# Shaping a minibinder against a NodB homology domain

How does a small protein hold on to a surface that is oily in some places and charged in others? This site offered helices bearing leucine, isoleucine, phenylalanine and proline, with acidic and basic side chains close by. A partner had to cover the nonpolar surface without crowding it or leaving polar groups unsatisfied.

The target was a NodB homology domain-containing protein from Syntrophomonadaceae: MECANLCLLRVFGIKREAWALAAISTIRFIETKDQVVFLTFDDGPEPIFTPLALAALKRYQSQATWFILGQQAEQNMEILTDICEAGHDIGVHSYNHVSLTGLPLGQIIQQLERTKALINKATGRFWPFFRPPNGAYNNKVLEAAELTGFLWNVMWSVDPRDYRSSPQQIINHILMNLHPGTIIVLHEVTPSTTQALPILLQEIGKRGYRARSLSQYLTEDK

The starting design was a three-helix minibinder of 63 residues: ERSPTEQRLRRLAARFANGEFPGEADGRALVAEMMRTAEEVNEELERKDPDSYSVRIWREYRL

Modelled complex:
């Protein structure tokens, strides 16, 4: 239905500019031989735990990528600025965490554009990184992301299920699965994740790895 | 406006971020204090705004 709607837009002479945007790429890891991992955080900014996670990352000279909700951003614009000034990336995790796969194309675009605008207001920047709520996407979701300027549909290769794990379980799972270019999904909004993070960062460093942000390895322009 | 407890949490976090502890055991102790202070902030917020995102998260994601 939404795919058919996009076909109808082409047939009826919709601007080529909307269709000529660079195709979004789905990634689960970054191809590299560098001993680097990519910590990514969903569902923030959160006024208690986001600052704690930022402190841990700063302590270990590390960067991450933060997939934020627009609804949370509206209430915490100062924290978006802090994330940016600390050298991290800010991607879009929709506006209010509804499943995007069930929405009409126009509503998906609104979810993404509204959040993109808040990030720009707080930071003056646009990182072309998108992650759908629950990791759930279809062609319509990807088309909406393309139309709104996103280049990367960022999935993951390691999921420690931090929202239901102890700090030790989070650490053990990630360390057992360390590999160059691993993308790790986390939720700083959970206490276990914030408790695990300082120990995790120390342990990956002992193994010669660094935690970096996606923009350090992915193009922001196509 | 941030409460006195919230301001204390941010100062603890700044100390941790700057490496203001002599060793890893002291760093773990500082993290524990940060987490206890965060729990206190959440208890204060629960009294003030029990439907806030932070209070809901503490309620929903506890192990």
């Amino acid at each position: 239905m939404e795919c058919a709607n996009l076909c109808l837009l082409r047939v009826f002479g919709i601007k080529r500019e909307a269709w000529a945007l660079a195709a979004i790429s789905t990634i689960r890891f970054i191809e590299t031989k560098d001993q680097v991992v990519f910590l990514t955080f969903d569902d923030g900014p959160e006024p208690i735990f986001t600052p704690l996670a930022l402190a841990a990352l700063k302590r270990y000279q590390s960067q991450a990528t933060w997939f934020i909700l627009g609804q949370q951003a509206e209430q915490n614009m100062e924290i978006l600025t802090d994330i940016c000034e600390a050298g991290h990336d800010i991607g879009v995790h929709s506006y209010n965490h509804v499943s995007l796969t069930g929405l009409p194309l126009g509503q998906i675009i609104q979810q993404l554009e509204r959040t993109k605008a808040l990030i720009n207001k707080a930071t003056g920047r646009f990182w072309p990184f998108f992650r759908p709520p629950n990791g759930a996407y279809n062609n319509k979701v990807l088309e909406a992301a393309e139309l709104t300027g996103f280049l990367w549909n960022v999935m993951w290769s390691v999921d420690p299920r931090d929202y239901r794990s102890s700090p030790q379980q989070i650490i053990n799972h990630i360390l057992m699965n360390l590999h160059p270019g691993t993308i790790i999904v986390l939720h700083e909004v959970t206490p276990s994740t914030t408790q695990a993070l300082p120990i995790l960062l120390q342990e990956i460093g002992k193994r010669g790895y660094r935690a970096r942000s996606l923009s350090q390895y992915l193009t922001e322009d196509k | 406006e941030r409460s006195p407890t919230e301001q204390r949490l941010r100062r603890l976090a700044a100390r941790f971020a700057n490496g203001e502890f002599p060793g890893e055991a002291d760093g773990r102790a500082l993290v524990a204090e940060m987490m206890r202070t965060a729990e206190e902030v959440n208890e204060e917020l629960e009294r003030k705004d029990p439907d806030s995102y932070s209070v809901r998260i503490w309620r929903e994601y506890r192990l």

All the structures and binding effects we will discuss were computed, and none was measured.

At the start, the binder's first helix lay against the target's Leu52 and the stretch from Ala55 to Arg59. Its second helix reached the target's Ile48, Leu52 and the region from Pro191 to Gln202. Its third met target residues including Glu46, Phe49, Tyr163 and Val189.

## Trial 1: F16R

F16R gave a far worse binder, by prediction. Phe16, in the binder's first helix, had rested against the target's Ala56, Arg59 and Pro198. With arginine there, the complex could not be modelled reliably, so we had no new contacts to inspect. Presumably a flexible, charged chain was a poor replacement for a flat nonpolar ring, especially beside the target's own arginine. The starting design stayed in place.

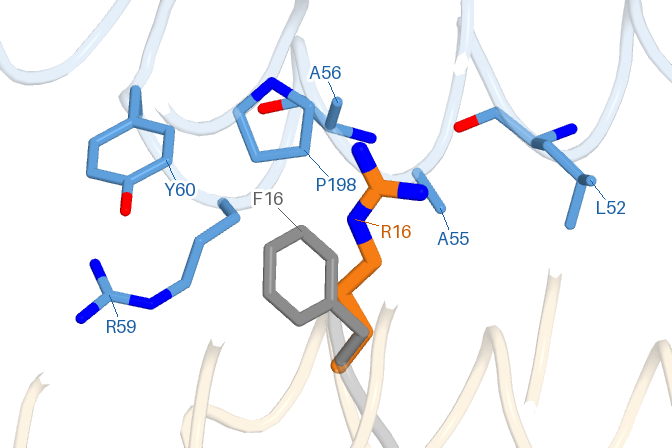
F16R laid onto the earlier design's pose, with the old side chain in gray, the new one in orange, and target residues including Ala56, Arg59 and Pro198 in blue. Dashes in these pictures mark polar contacts in a single prediction; only those that persist from model to model count as bonds in the text.

## Trial 2: P22S

Within the binder, the P22S substitution increased the predicted affinity for the target. Position 22 sat in the loop after the first helix, where neither proline nor serine made a lasting contact with the target. Elsewhere, the binder's Phe16 gained packing against the target's Tyr60, while its Met35 lost the target's Thr194.

Proline restricts the backbone, so serine may have let the neighboring helices settle differently, though the contacts alone did not explain the gain. This variant became the best design so far.

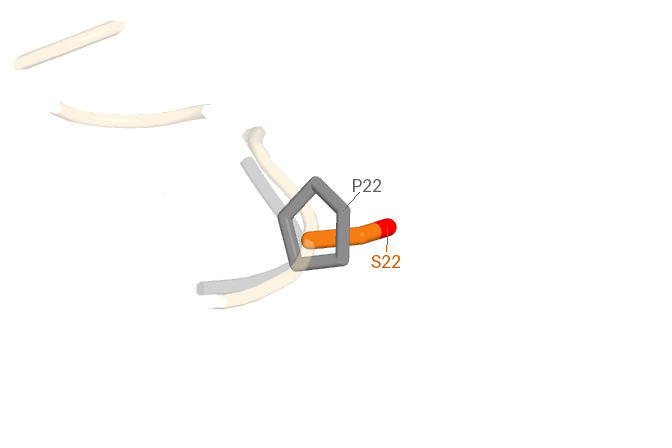
P22S in close-up, with no target residue near enough to be drawn.

## Trial 3: E6I and E24H

As a variant of the best design so far, the binder with E6I and E24H was predicted to be much weaker. Position 6, in the first helix, had no persistent target contact as either glutamate or isoleucine. In the second helix, Glu24 had hydrogen-bonded to the target's Gln202, which histidine only grazed. The binder's Phe16 also lost its new contact with the target's Tyr60.

Losing a carboxylate near the target's Gln202 and Lys206 was a plausible cause, but the substitutions came together and we could not divide the blame. Neither was kept.

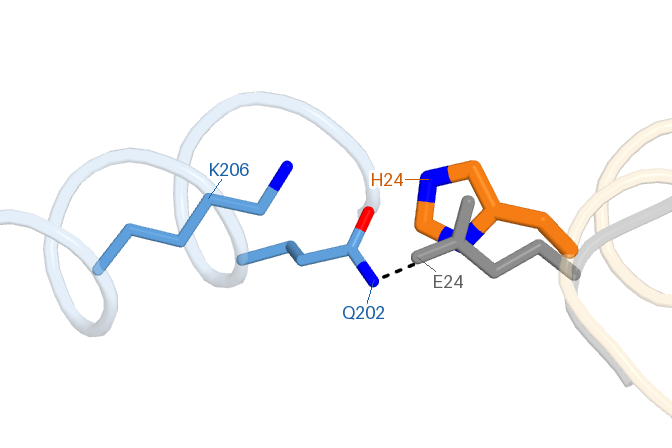
E24H beside the target's Gln202 and Lys206.

## Trial 4: A38F and N42M

After A38F and N42M, the modelled binder held the target more tightly than the best design so far did. These positions lay a turn apart on the second helix. Ala38 had hardly reached the target's Ile48, Phe49 and Leu52, and phenylalanine now packed against each of them. Asn42 had only brushed the target's Ile48, whereas methionine settled against both Ile48 and Phe49.

The surroundings shifted too. The binder's Glu6 picked up the target's Ile48, and its Met35 traded Pro191 for Thr194. Its Trp58 left the target's Phe49, and its Arg2 lost a salt bridge to the target's Glu78. Covering a hydrophobic patch apparently outweighed those losses. The credit belonged to the pair, and both were carried forward.

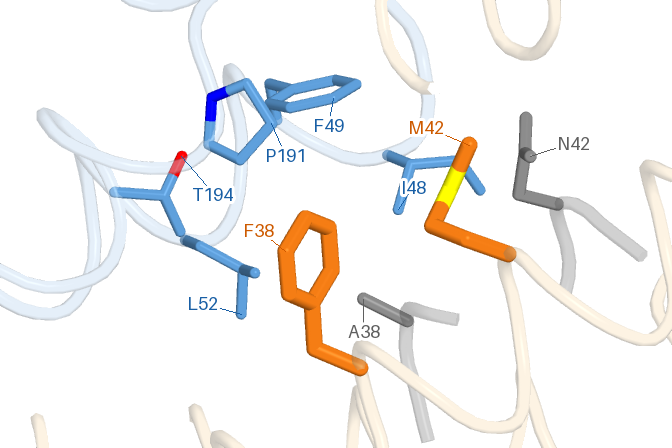
A38F and N42M with the target's Ile48, Phe49, Leu52, Pro191 and Thr194.

## Trial 5: G23S

The binder bearing G23S was expected to engage the target about as tightly as the best design so far. This loop position, next to the binder's Ser22, stayed clear of the target with either residue. The loop seemed to tolerate a small side chain without profiting from it, and glycine was retained.

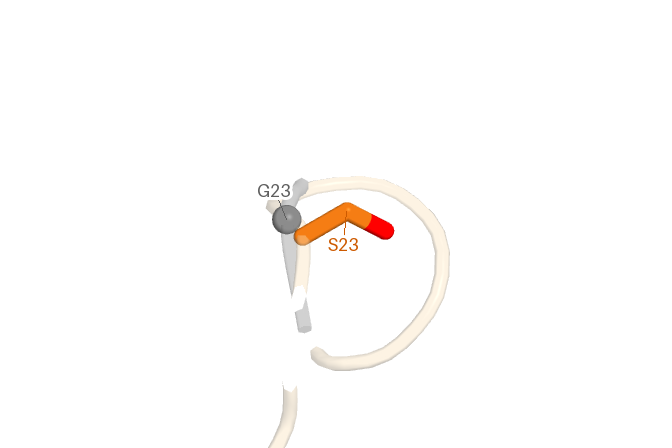
G23S in close-up, with no target residue within drawing range.

## Trial 6: F16D

For the binder carrying F16D, the computed association was strongly disfavored relative to the best design so far. Aspartate stayed against the target's Arg59 and formed a salt bridge with it, but gave up the ring's contacts with Ala56, Tyr60 and Pro198. Farther away, the binder's Glu6 lost the target's Ile48, its Met42 lost Phe49, and its Tyr53 lost a hydrogen bond to the backbone of Asp43.

Notice that both charges had now fared badly at position 16. The likely common cause was the missing aromatic surface, which even a complementary charge did not replace. Phe16 stayed.

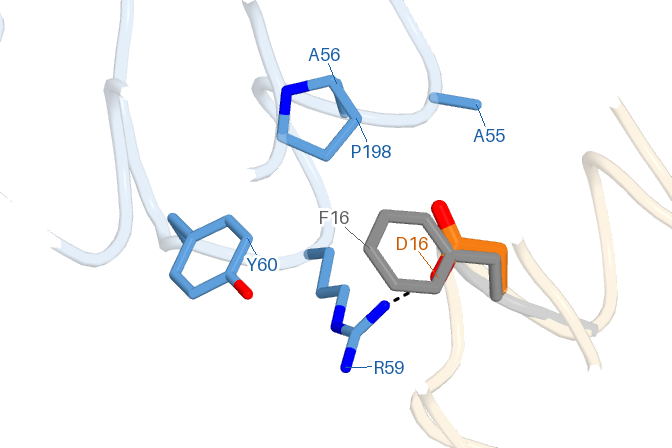
F16D among the target's Ala55, Ala56, Arg59, Tyr60 and Pro198.

## Trial 7: A13V

A13V made a much poorer binder in the prediction. Ala13, on the first helix, had lightly touched the target's Leu52 and Ala55. Valine packed against Leu52, and the binder's Phe16 gained Ala55. However, the binder's Leu9 lost its own hold on Leu52, and its Glu6 lost Ile48.

Why would extra hydrophobic surface hurt? Perhaps the helices were already so close that a branched side chain acted as a wedge. Valine also suits a helix less well than alanine does. The substitution was dropped.

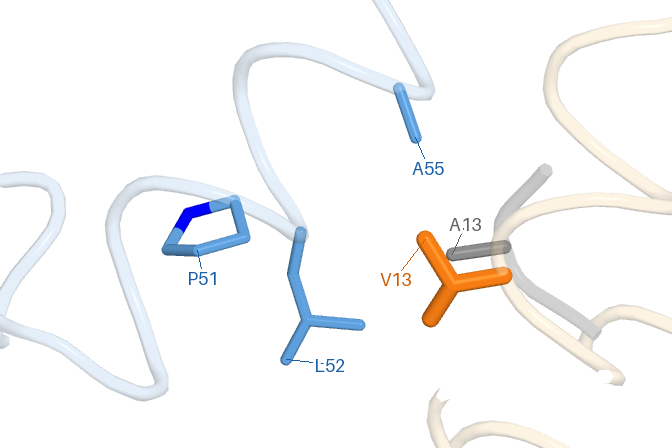
A13V facing the target's Pro51, Leu52 and Ala55.

## Trial 8: F38W and R62Y

Together, F38W and R62Y sharply decreased the binder's predicted affinity. Phe38 had sat against the target's Ile48, Phe49 and Leu52, while Arg62, in the binder's tail, had only skimmed the target's Pro191. No dependable binding arrangement emerged for the variant. Tryptophan may have been too bulky for the space that phenylalanine filled, but the tyrosine could also have contributed. Both were set aside.

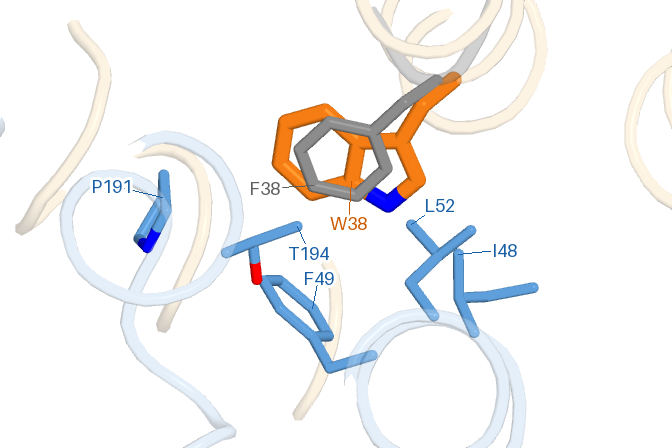
F38W laid onto the earlier design's pose, beside the target's Ile48, Phe49, Leu52, Pro191 and Thr194.

## Trial 9: F38L and M42S

Compared with the best design so far, the variant with F38L and M42S was a far weaker binder as modelled. Leucine at 38 kept the target's Phe49 and Leu52 and reached Thr194, but let go of Ile48. Serine at 42 also lost Ile48 and scarcely met Phe49. Meanwhile, the binder's Met35 lost the target's Thr194, and packing on the target's Glu46 passed from the binder's Tyr53 to its Ser54.

Shrinking both side chains probably left the hydrophobic patch poorly covered, although we could not tell which mattered more. Phe38 and Met42 remained.

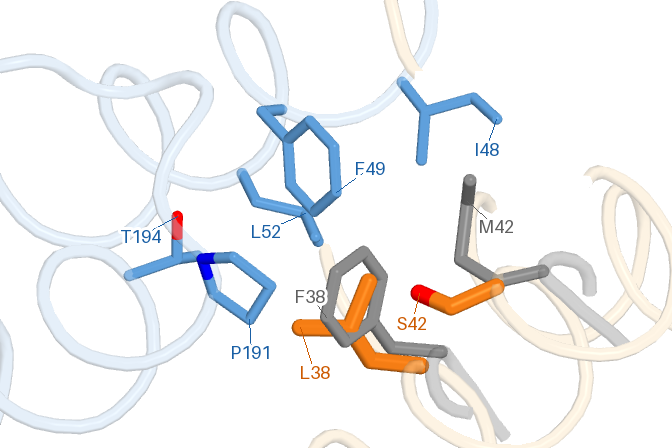
F38L and M42S with the target's Ile48, Phe49, Leu52, Pro191 and Thr194.

## Trial 10: S54D

After S54D, the binder was predicted to hold the target far more loosely than the best design so far did. Ser54, in the third helix, had hydrogen-bonded to the target's Glu46. The aspartate variant yielded no trustworthy model of the complex. Chemistry suggested a reason: a hydroxyl can donate a hydrogen bond to glutamate, whereas a second carboxylate repels it. Serine was kept.

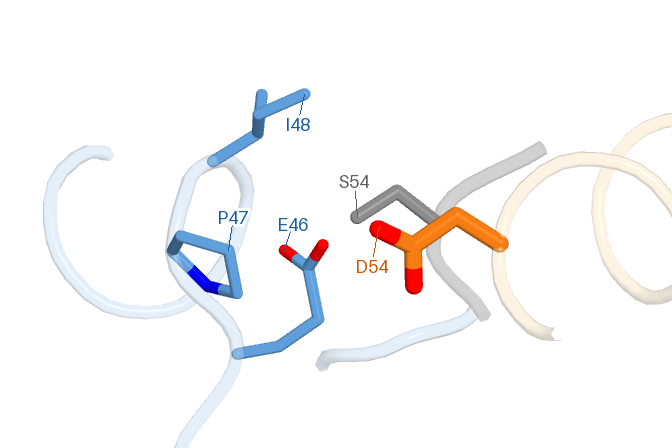
S54D near the target's Glu46, Pro47 and Ile48.

## Trial 11: I57N

The binder bearing I57N engaged the target more tightly, by computation, than the best design so far. Ile57, on the third helix, had packed against the target's Phe49 and Val189, and asparagine kept only Val189. Over on the second helix, though, the binder's Phe38 gained the target's Pro191, and its Leu45 gained Ile48.

Asparagine showed no new hydrogen bond to the target, so the benefit may have been indirect. Removing a branched side chain beside the target's Phe49 could have let the second helix seat more closely. I57N joined the best design so far.

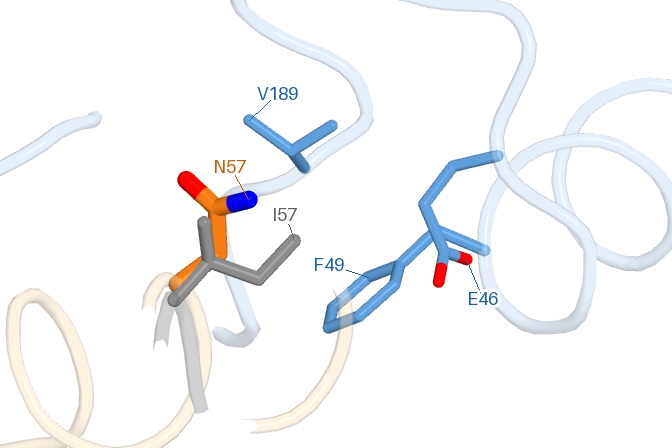
I57N near the target's Glu46, Phe49 and Val189.

## Trial 12: L45K

For the binder carrying L45K, predicted association fell far below that of the best design so far. Leu45, late in the second helix, had just come to rest on the target's Ile48. Lysine made only glancing contact there, and the binder's Phe38 lost the target's Pro191. Both contacts gained in the previous trial were thus undone, suggesting that nonpolar packing here helped steady the helix. Leucine stayed.

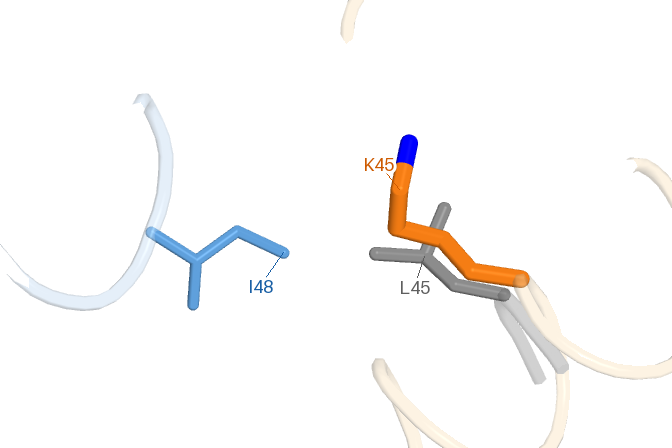
L45K beside the target's Ile48.

## Trial 13: L9G

L9G produced a far worse predicted binder. Leu9, in the first helix, had leaned on the target's Leu52, and glycine had no side chain to offer. The effect reached the second helix, where the binder's Phe38 lost the target's Pro191 and Thr194, and its Leu45 lost Ile48. Glycine probably left a gap, and it may also have loosened the helix. It was not adopted.

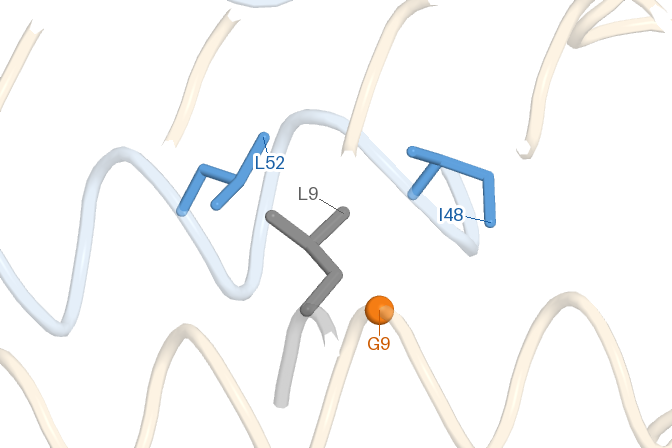
L9G with the target's Ile48 and Leu52.

## Trial 14: R10Q

Within the binder, R10Q left the predicted affinity essentially unaltered. Arg10, on the first helix, had hydrogen-bonded to the backbone of the target's Pro47, while glutamine found no regular partner on the target. The binder's Leu63 also lost the target's Ser165. These contacts apparently contributed little, perhaps because water could take their place. With nothing gained, arginine was retained.

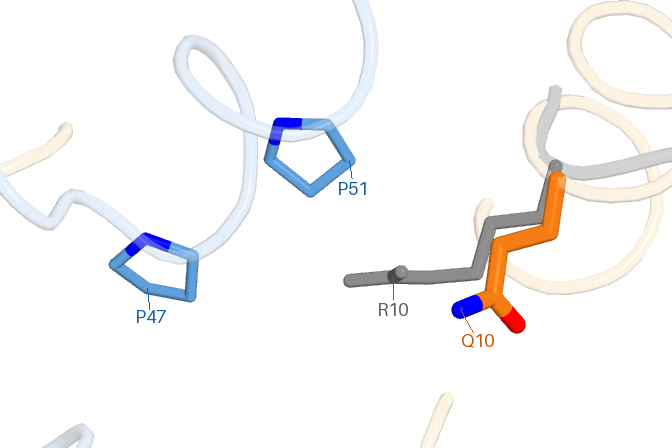
R10Q near the target's Pro47 and Pro51.

## Trial 15: M42N

As a variant of the best design so far, M42N was computed to be a much weaker binder. Met42 had covered the target's Ile48 and Phe49, and restoring the original asparagine left no convincing model of the complex.

This trial changed position 42 alone, and it indicated that methionine mattered in this design even with Phe38 present. The starting design had managed with asparagine, but its interface was packed differently. A short polar side chain probably could not cover this patch, which also fitted the earlier result with serine. Met42 stayed.

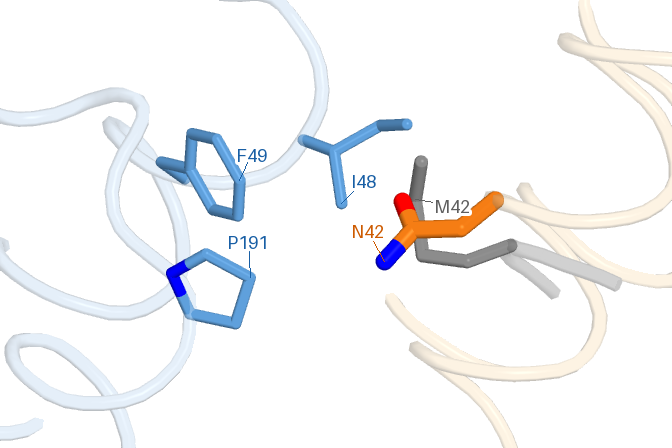
M42N with the target's Ile48, Phe49 and Pro191.

## What the target asked of a binder

The best design overall came from trial 11 and carried P22S, A38F, N42M and I57N: ERSPTEQRLRRLAARFANGEFSGEADGRALVAEMMRTFEEVMEELERKDPDSYSVRNWREYRL

It was predicted to bind far better than the starting design, and its interface was modelled with confidence.

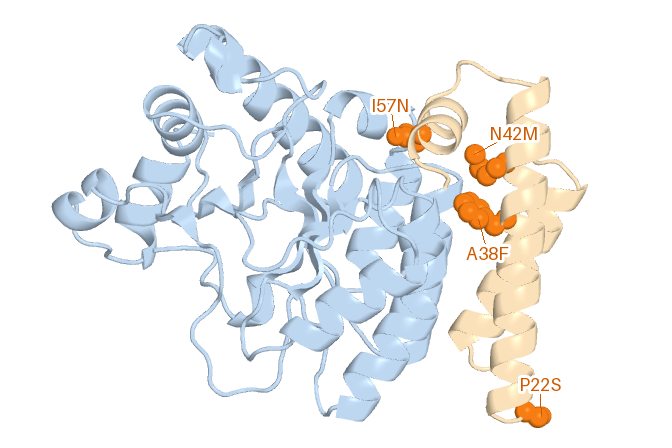
The whole final complex, with the target in pale blue, the binder in pale orange, and the side chains that differ from the start as orange spheres.

Above all, the predictions favored nonpolar coverage of the target's Ile48, Phe49 and Leu52. The binder supplied it with Leu9, Met42 and Leu45, together with Phe38, which was never tested on its own. They also favored an aromatic ring at binder position 16, against the target's Ala56, Arg59, Tyr60 and Pro198.

Around those patches, they favored a small alanine at binder position 13, asparagine over isoleucine at 57, serine over proline at 22, and a neutral hydrogen-bond donor at 54, facing the target's Glu46. The binder's Glu24, which ended in a salt bridge with the target's Lys206, seemed worth keeping, though its role was not isolated. Positions 10 and 23 tolerated the substitutions tried.

The predictions disfavored charge at binder positions 16 and 45, short polar side chains at 42, glycine at 9, branching at 13, and an acid opposite the target's Glu46. Throughout, the favored side chain was one that suited its own patch and appeared to let its neighbors reach theirs.